Substitutions in a nanobody against the nitrite reductase small subunit

The target is the nitrite reductase (NADH) small subunit from Streptomycetaceae.

Target sequence: MKLEISHDDDWLPICDTAALTPGRGMAALLPDGRQAALFRDRRGRLYAIDNRDPFTGAQVLSRGLIGSADGRTFVASPLLKQRFDLETGRCLDDDAVAVAVYPVRAS

Starting nanobody, numbered sequentially along the chain: QLQLVESGGGLVQAGGSMRLSCAASGSIIGYAFGWHRQAPGKQRELVAAIVDGFTYYDDSVKGRFTISRDNTKNTVYLQMNSLKVEDTAVYYCARLKGPGESGGNYWGQGTQVTVSS

The predicted pose of the binder on its target:
């Protein structure tokens, strides 16, 4: 199956879903030069957020650890440990900060 | 108060190497550290970071720069190889803020690196 993300009202094929190991993220370069961080949880749900950590500017969120709290699935930045909700992109540790979320599907 | 003191900067010819040191006044264990640089007319940018076993490098320096630490000396290093004129900047060591910490990063005073052609 192909993992696709929605970007500028188009669905872009990114990779085979088998390339995405549950709990381990992957970065994908988009046509506009941005990077998406791609995740698969243990239930097989797919997520795509911006890879840029807004606290440092570093493209590192795909290398973070996936966790859950209060029914929310998040990734923790590997550098600063700030947690980003994978569905909403909101930082769980700072209400003023969020990252972009890309709609994602398997086809 | 945590103090960070950078050293090792100076003038070097393109293609050369230089090692920067960041001596911390306290333990570095468990904290994230970054080397940032600011070229004239540009914003300060993170070029490398380290926390525990995790390292990060900006694409412009990947393969040429290596960040490391010596926990017994409370010192963070930046080994810079294959230096280019565009690496010319003031280099700053920082202890990076974590979740729930108030205030900003702790910054050193910076050390000038000048790469001549």
């Amino acid at each position: 199956m192909k993992l696709e993300i929605s970007h500028d009202d188009d669905w872009l094929p990114i990779c085979d879903t088998a390339a995405l190991t549950p709990g381990r993220g992957m970065a994908a370069l988009l046509p506009d030069g941005r990077q998406a961080a791609l995740f698969r949880d243990r239930r097989g749900r797919l997520y795509a957020i911006d890879n840029r950590d807004p606290f440092t500017g570093a493209q590192v969120l795909s290398r973070g650890l996936i966790g859950s709290a209060d029914g929310r699935t998040f990734v923790a930045s590997p550098l600063l440990k700030q947690r980003f909700d994978l569905e909403t992109g909101r930082c769980l540790d700072d209400d003023a900060v969020a990252v972009a979320v890309y709609p994602v599907r398997a086809s | 108060q945590l103090q960070l003191v950078e050293s090792g900067g100076g003038l070097v010819q393109a293609g050369g190497s230089m090692r920067l040191s960041c001596a911390a006044s306290g333990s570095i264990i468990g904290y994230a550290f970054g080397w940032h640089r600011q070229a004239p007319g540009k914003q300060r940018e993170l070029v490398a970071a380290i926390v525990d076993g995790f390292t990060y490098y900006d694409d412009s320096v990947k393969g040429r720069f290596t960040i490391s630490r010596d926990n017994t000396k409370n010192t963070v290093y930046l080994q810079m190889n294959s230096l280019k004129v565009e690496d010319t900047a003031v280099y700053y060591c920082a202890r990076l803020k974590g979740p729930g910490e108030s205030g900003g990063n702790y910054w050193g005073q910076g050390t000038q690196v000048t790469v001549s052609s």

Every structure and outcome here is computed by a structure prediction model, and none is measured.

The binder's Tyr56, in CDR2, rests against Ala58, Val60 and Leu79 in the target's loops. Does valine in place of Tyr56 impair binding relative to the starting design, the first incumbent?

Prediction: Yes, binding is severely impaired. The model finds no convincing placement for the mutant. Valine is hydrophobic, but probably too short to cover the surface that the ring spans.

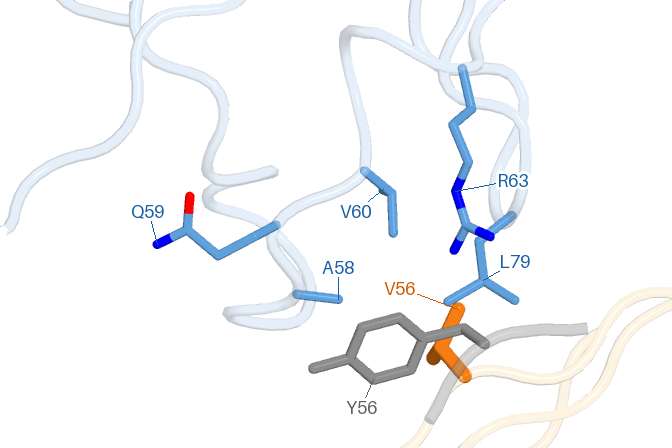
Valine (orange) in place of Tyr56 (gray), with target residues including Ala58, Val60 and Leu79 in blue. Each close-up shows one of several predicted models, with close polar atoms joined by dashes; the description keeps to bonds found in a majority of the models.

Lys97, in the binder's CDR3, only grazes target Leu80. Does leucine in place of Lys97 weaken or strengthen binding?

Prediction: Neither; it holds about steady, and the incumbent stays. Leucine grazes Leu80 too, so the positive charge seems to contribute little here.

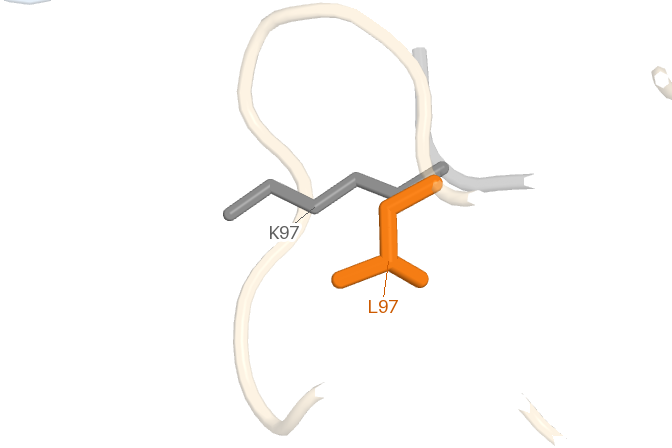
Leucine in place of Lys97, with no target residue near enough to draw.

The binder's Thr55, in CDR2, makes a backbone hydrogen bond to Arg63 in a target helix. Evaluate valine in place of Thr55: better binder, worse binder, or equivalent?

Prediction: Roughly equivalent, so threonine is kept. The hydrogen bond survives, as expected of one that needs no side chain hydroxyl. The neighboring binder residue Phe54 loses touch with target Val60, at no evident cost.

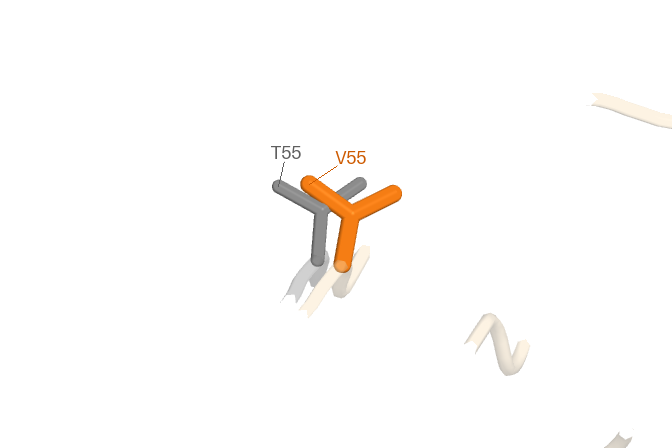
Valine in place of Thr55, with no target residue close enough to show.

Ala32, in the binder's CDR1, lightly brushes target Leu79 and Leu80. Would the mutant with tyrosine in place of Ala32 be a stronger or a weaker candidate for binding?

Prediction: Much weaker, it seems, and the incumbent stands. No reliable complex emerges. The space beside the leucines may be too small for an aromatic ring.

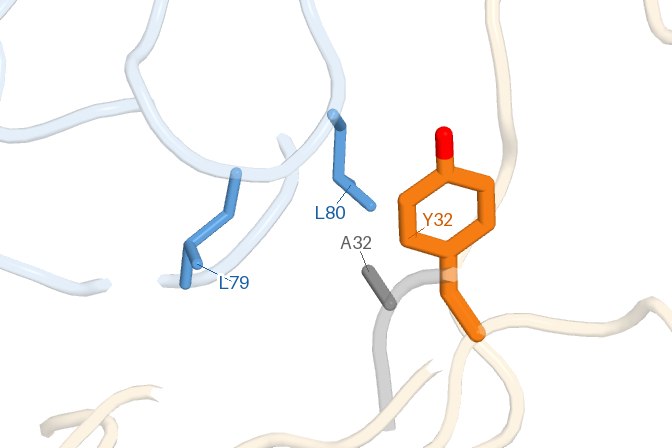
Tyrosine in place of Ala32, with target Leu79 and Leu80.

Does methionine in place of the binder's Tyr56, which covers target Ala58, Val60 and Leu79, impair binding?

Prediction: Yes, greatly, and tyrosine stays. The mutant's position on the target is uncertain. Methionine reaches farther than valine, which suggests that a longer nonpolar chain still cannot replace a flat, rigid ring.

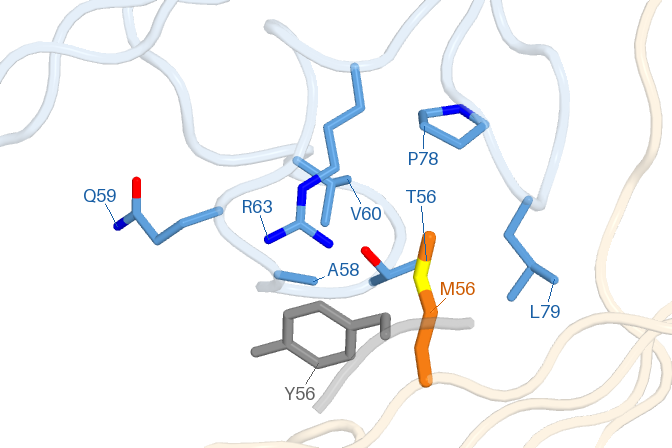
Methionine in place of Tyr56, near target Ala58, Gln59, Val60 and Leu79.

The binder's Phe54, in CDR2, nestles against target Val60, Arg63, Pro78 and Leu79. Does histidine in place of Phe54 weaken or strengthen binding?

Prediction: It weakens binding sharply and is not kept. The nanobody shifts, and histidine finds no lasting contact. Binder Ala49 and Val51 leave target Leu79, and binder Thr55 loses its bond to Arg63. Instead, binder His36 hydrogen bonds to the backbone of target Thr56, while binder Lys97 meets target Phe55 and forms a backbone hydrogen bond to target Gln82. A smaller, polar ring probably suits this largely nonpolar patch poorly.

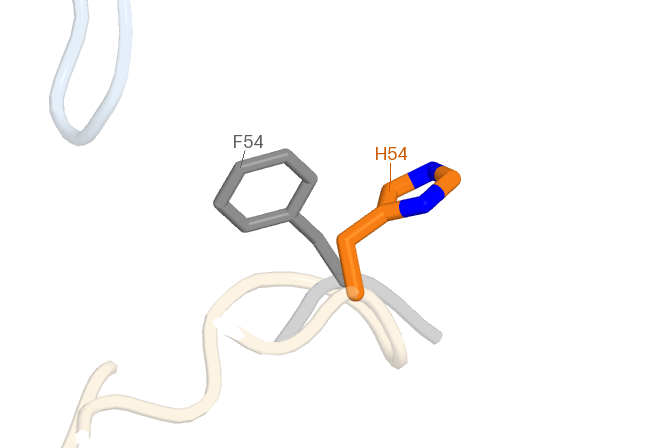
Histidine in place of Phe54, with the old binder laid onto the new pose and no target residue near enough to draw.

Evaluate isoleucine in place of the binder's Phe54, whose ring lies on target Val60, Arg63, Pro78 and Leu79: better binder, worse binder, or equivalent?

Prediction: A far worse binder, leaving the incumbent unchanged. The model cannot place it with confidence. Hydrophobicity alone appears insufficient, perhaps because a branched chain lacks the ring's broad face.

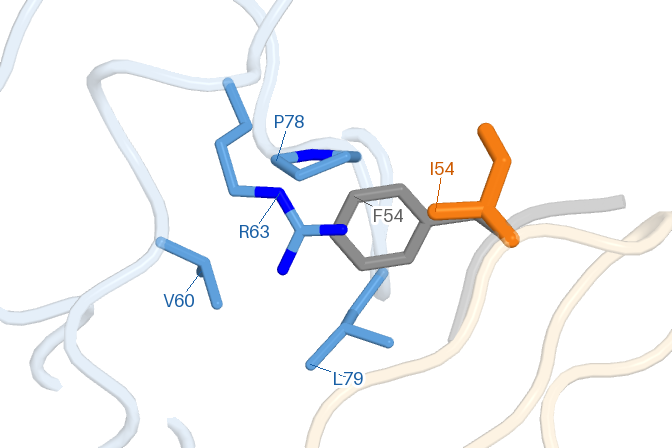
Isoleucine in place of Phe54, laid onto the incumbent's pose beside target Val60, Arg63, Pro78 and Leu79.

Would the mutant with leucine in place of the binder's Phe54, facing that same target patch, be a stronger or a weaker candidate?

Prediction: Far weaker, it seems, so phenylalanine remains. Again there is no dependable bound arrangement. Leucine branches at the same carbon as phenylalanine, but presumably fills too little of the space.

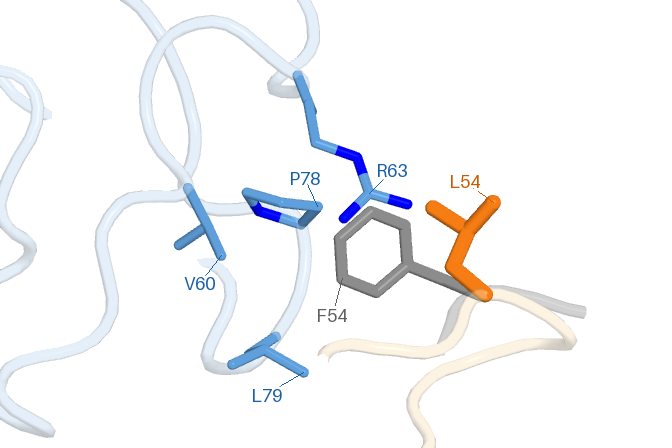
Leucine in place of Phe54, laid onto the incumbent's pose beside target Val60, Arg63, Pro78 and Leu79.

The binder's Tyr56 leans on target Ala58, Val60 and Leu79. Does arginine in its place impair binding?

Prediction: Yes, binding is heavily impaired, and the mutant is set aside. No well-defined complex forms in the model. Arginine brings a charge to nonpolar partners, and target Arg63 nearby may also repel it.

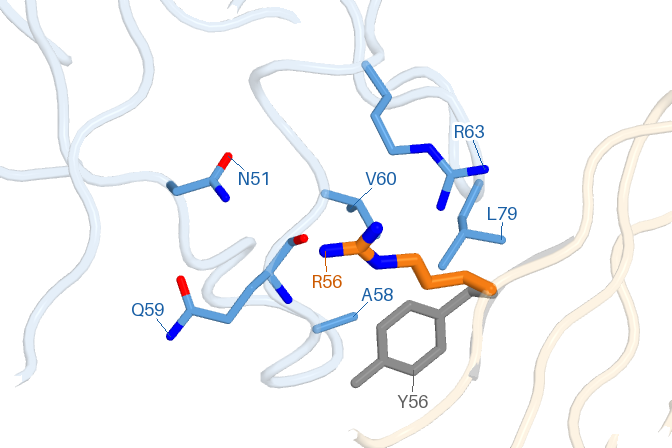
Arginine in place of Tyr56, laid onto the incumbent's pose near target Ala58, Val60, Arg63 and Leu79.

Leu96, in the binder's CDR3, presses against target Leu80. Does isoleucine in place of Leu96 weaken or strengthen binding?

Prediction: It weakens binding greatly, and the incumbent holds. The model loses confidence in where the nanobody sits. Since the two residues are isomers, shape is the likely cause: isoleucine branches next to the backbone, where it may crowd its neighbors.

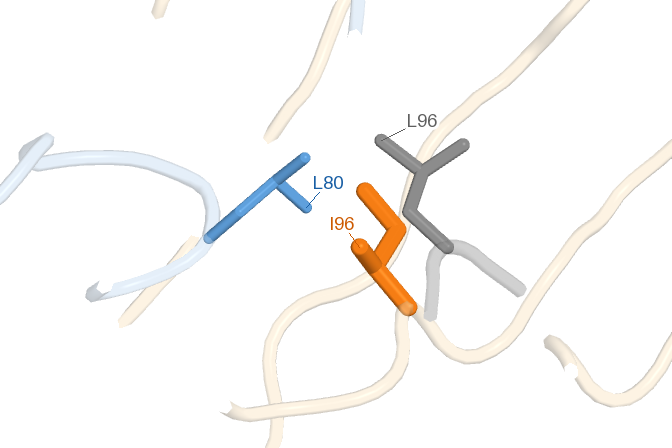
Isoleucine in place of Leu96, with target Leu80.

Evaluate glutamine in place of the binder's Tyr56, the partner of target Ala58, Val60 and Leu79: better binder, worse binder, or equivalent?

Prediction: A much worse binder, so tyrosine is retained. The mutant lacks a trustworthy pose. Glutamine can form hydrogen bonds, as tyrosine can, but like valine, methionine and arginine it has no aromatic ring, which may be what matters.

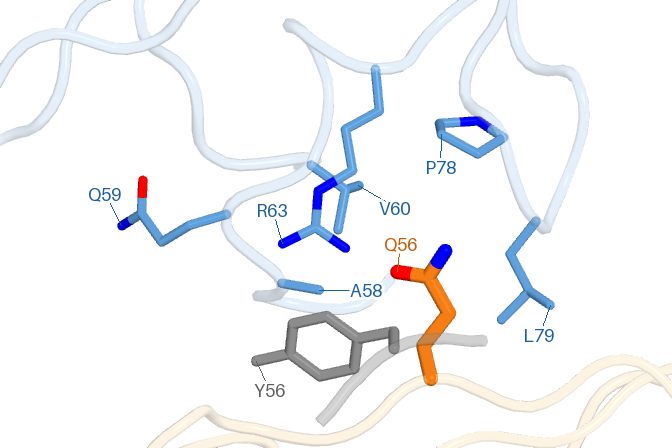
Glutamine in place of Tyr56, near target Ala58, Gln59, Val60 and Leu79.

The binder's Phe54 sits among target Val60, Arg63, Pro78 and Leu79. Would tyrosine in its place make a stronger or a weaker candidate?

Prediction: Much weaker, it seems, and it is dropped. One added hydroxyl leaves the placement unresolved. The tip of the ring may have neither room nor a hydrogen bond partner for it.

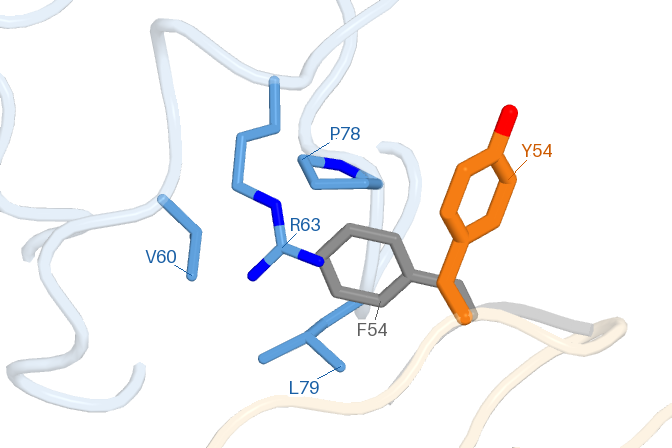
Tyrosine in place of Phe54, laid onto the incumbent's pose beside target Val60, Arg63, Pro78 and Leu79.

Val51, in the binder's CDR2, contacts target Leu79. Does tryptophan in place of Val51 impair binding?

Prediction: Yes, severely, and valine stays. The model offers no credible complex, probably because the bulky indole holds the surfaces apart.

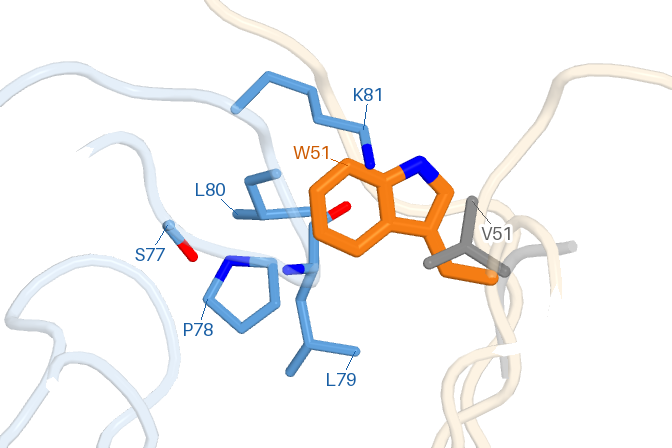
Tryptophan in place of Val51, laid onto the incumbent's pose near target Pro78, Leu79, Leu80 and Lys81.

Does isoleucine in place of the binder's Val51, at that same contact with target Leu79, weaken or strengthen binding?

Prediction: Neither; it is essentially steady, and the incumbent is kept. Isoleucine maintains the Leu79 contact. One extra carbon apparently fits but gains no new partner.

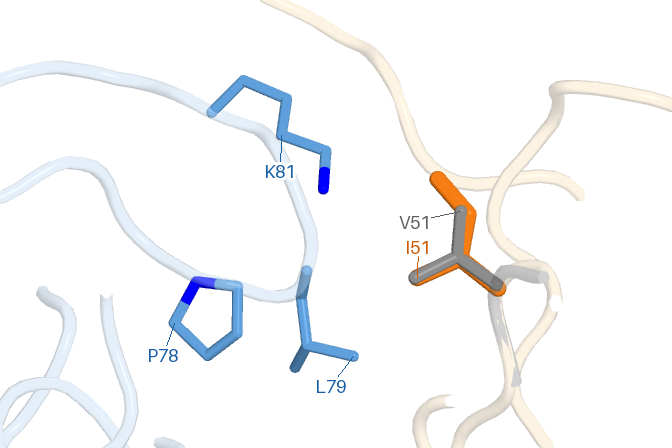
Isoleucine in place of Val51, with target Pro78, Leu79 and Lys81.

Evaluate tyrosine in place of the binder's Leu96, which rests on target Leu80: better binder, worse binder, or equivalent?

Prediction: A better binder, and it becomes the incumbent. Tyr96 keeps the Leu80 contact and also reaches target Thr56. Elsewhere, the binder's framework residue Leu46 now meets target Ala58, and binder Tyr56 meets target Gln59. The ring seems to bridge the target's loops and settle the nanobody more closely. Like leucine, and unlike isoleucine, tyrosine has no branch next to the backbone.

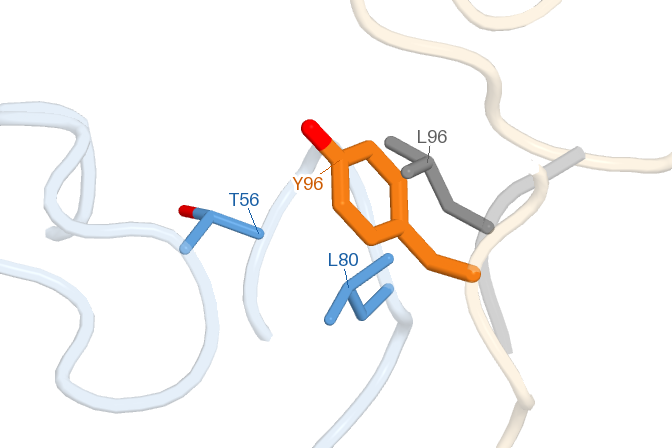
Tyrosine in place of Leu96, with target Thr56 and Leu80.

In the incumbent, now carrying Tyr96, Ala32 still only skims target Leu79 and Leu80. Would arginine in place of Ala32 make a stronger or a weaker candidate?

Prediction: Far weaker, it seems, and it is not carried forward. The mutant cannot be positioned reliably. Like tyrosine at this position, arginine is probably too large, and its charge is a poor match for leucines.

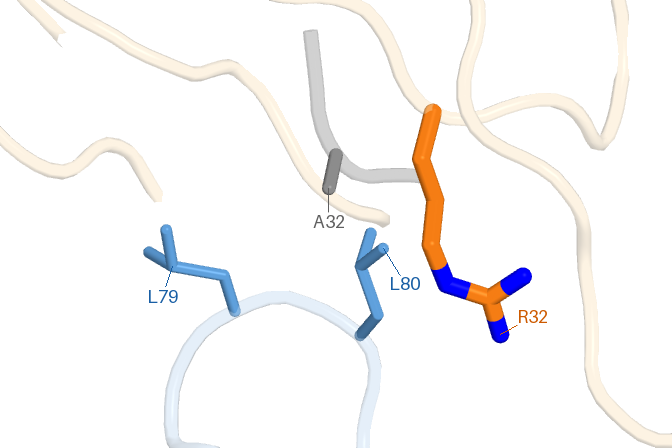
Arginine in place of Ala32, with target Leu79 and Leu80.

Does valine in place of the binder's Ala32, which scarcely reaches target Leu79 and Leu80, impair binding?

Prediction: No, it improves binding, and the mutant with Val32 and Tyr96 becomes the incumbent. Valine sits against both leucines, likely filling a small nonpolar gap that alanine leaves open. The gain comes even though binder Pro99 loses contact with target Lys81 and Asp93.

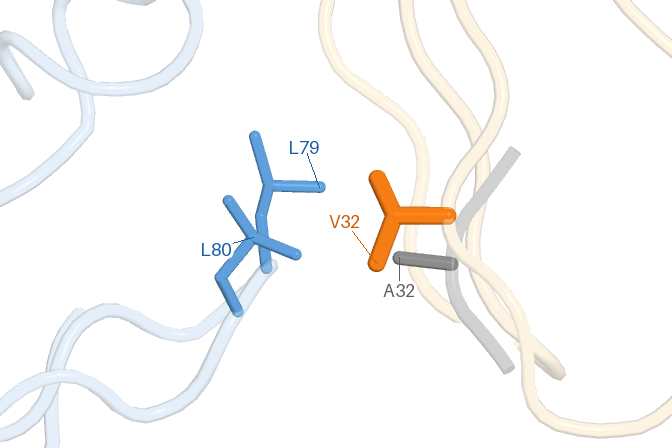
Valine in place of Ala32, with target Leu79 and Leu80.

The incumbent's Phe54 still engages target Val60, Arg63, Pro78 and Leu79. Does tryptophan in place of Phe54 weaken or strengthen binding?

Prediction: It weakens binding greatly, so phenylalanine stays. Tryptophan retains only Leu79. Binder Ala49 loses that leucine, and binder Thr55 loses its bond to Arg63. Binder Lys97 gains contact with target Phe55 and a salt bridge to target Asp94, and binder Gly98 makes a backbone hydrogen bond to target Gln82, but these do not compensate. The larger ring probably cannot seat where phenylalanine does.

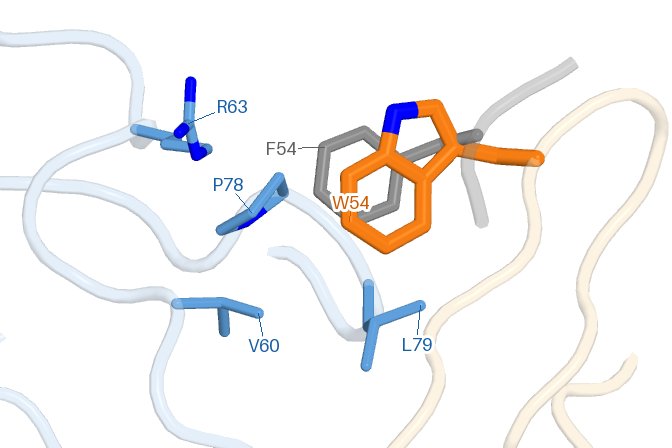
Tryptophan in place of Phe54, with target Val60, Arg63, Pro78 and Leu79.

Ser102, in the binder's CDR3, has no consistent contact with the target. Evaluate proline in place of Ser102: better binder, worse binder, or equivalent?

Prediction: About equivalent, and serine is kept. Proline also finds no lasting partner, and any stiffening of the loop seems to matter little.

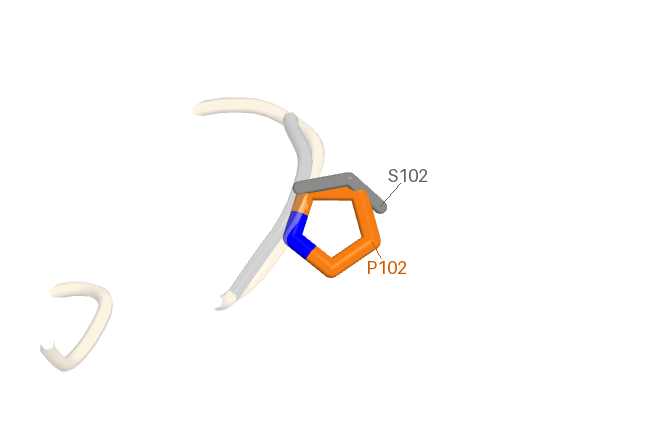
Proline in place of Ser102, with no target residue near enough to draw.

The best design of the series has valine in place of Ala32 and tyrosine in place of Leu96. It is predicted to be a far better binder than the start, with a confidently modelled interface.

Its sequence: QLQLVESGGGLVQAGGSMRLSCAASGSIIGYVFGWHRQAPGKQRELVAAIVDGFTYYDDSVKGRFTISRDNTKNTVYLQMNSLKVEDTAVYYCARYKGPGESGGNYWGQGTQVTVSS

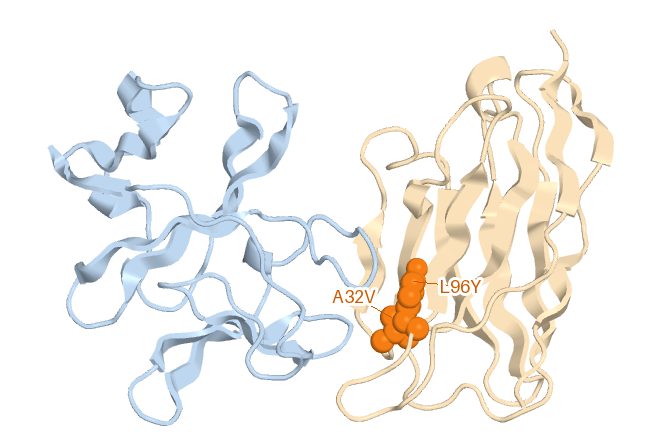
The whole final complex, with the target pale blue, the binder pale orange, and the side chains of Val32 and Tyr96 as orange spheres.

The predictions favor a binder that fits closely over the target's largely nonpolar loops, Thr56 to Val60 and Pro78 to Leu80. In the binder's CDR2, they favor phenylalanine at 54, against target Val60, Arg63, Pro78 and Leu79, and tyrosine at 56, which in the best design lies on target Ala58, Gln59 and Val60. Position 51 suits valine or isoleucine, joining binder Ala49 on target Leu79. Position 55 bonds to target Arg63 through the backbone and accepts threonine or valine.

Elsewhere on the binder, they favor a compact hydrophobic valine at 32, against target Leu79 and Leu80, and a tyrosine at 96 that spans target Thr56 and Leu80. Binder Leu46 adds contacts with target Gly57 and Ala58, and binder Pro99 with target Leu80 and Gln82. The substitutions tried at binder positions 97 and 102 make little predicted difference. The predictions argue against large side chains at 32 and 51, isoleucine at 96, giving up the ring at 56, and replacing Phe54 even with another aromatic residue.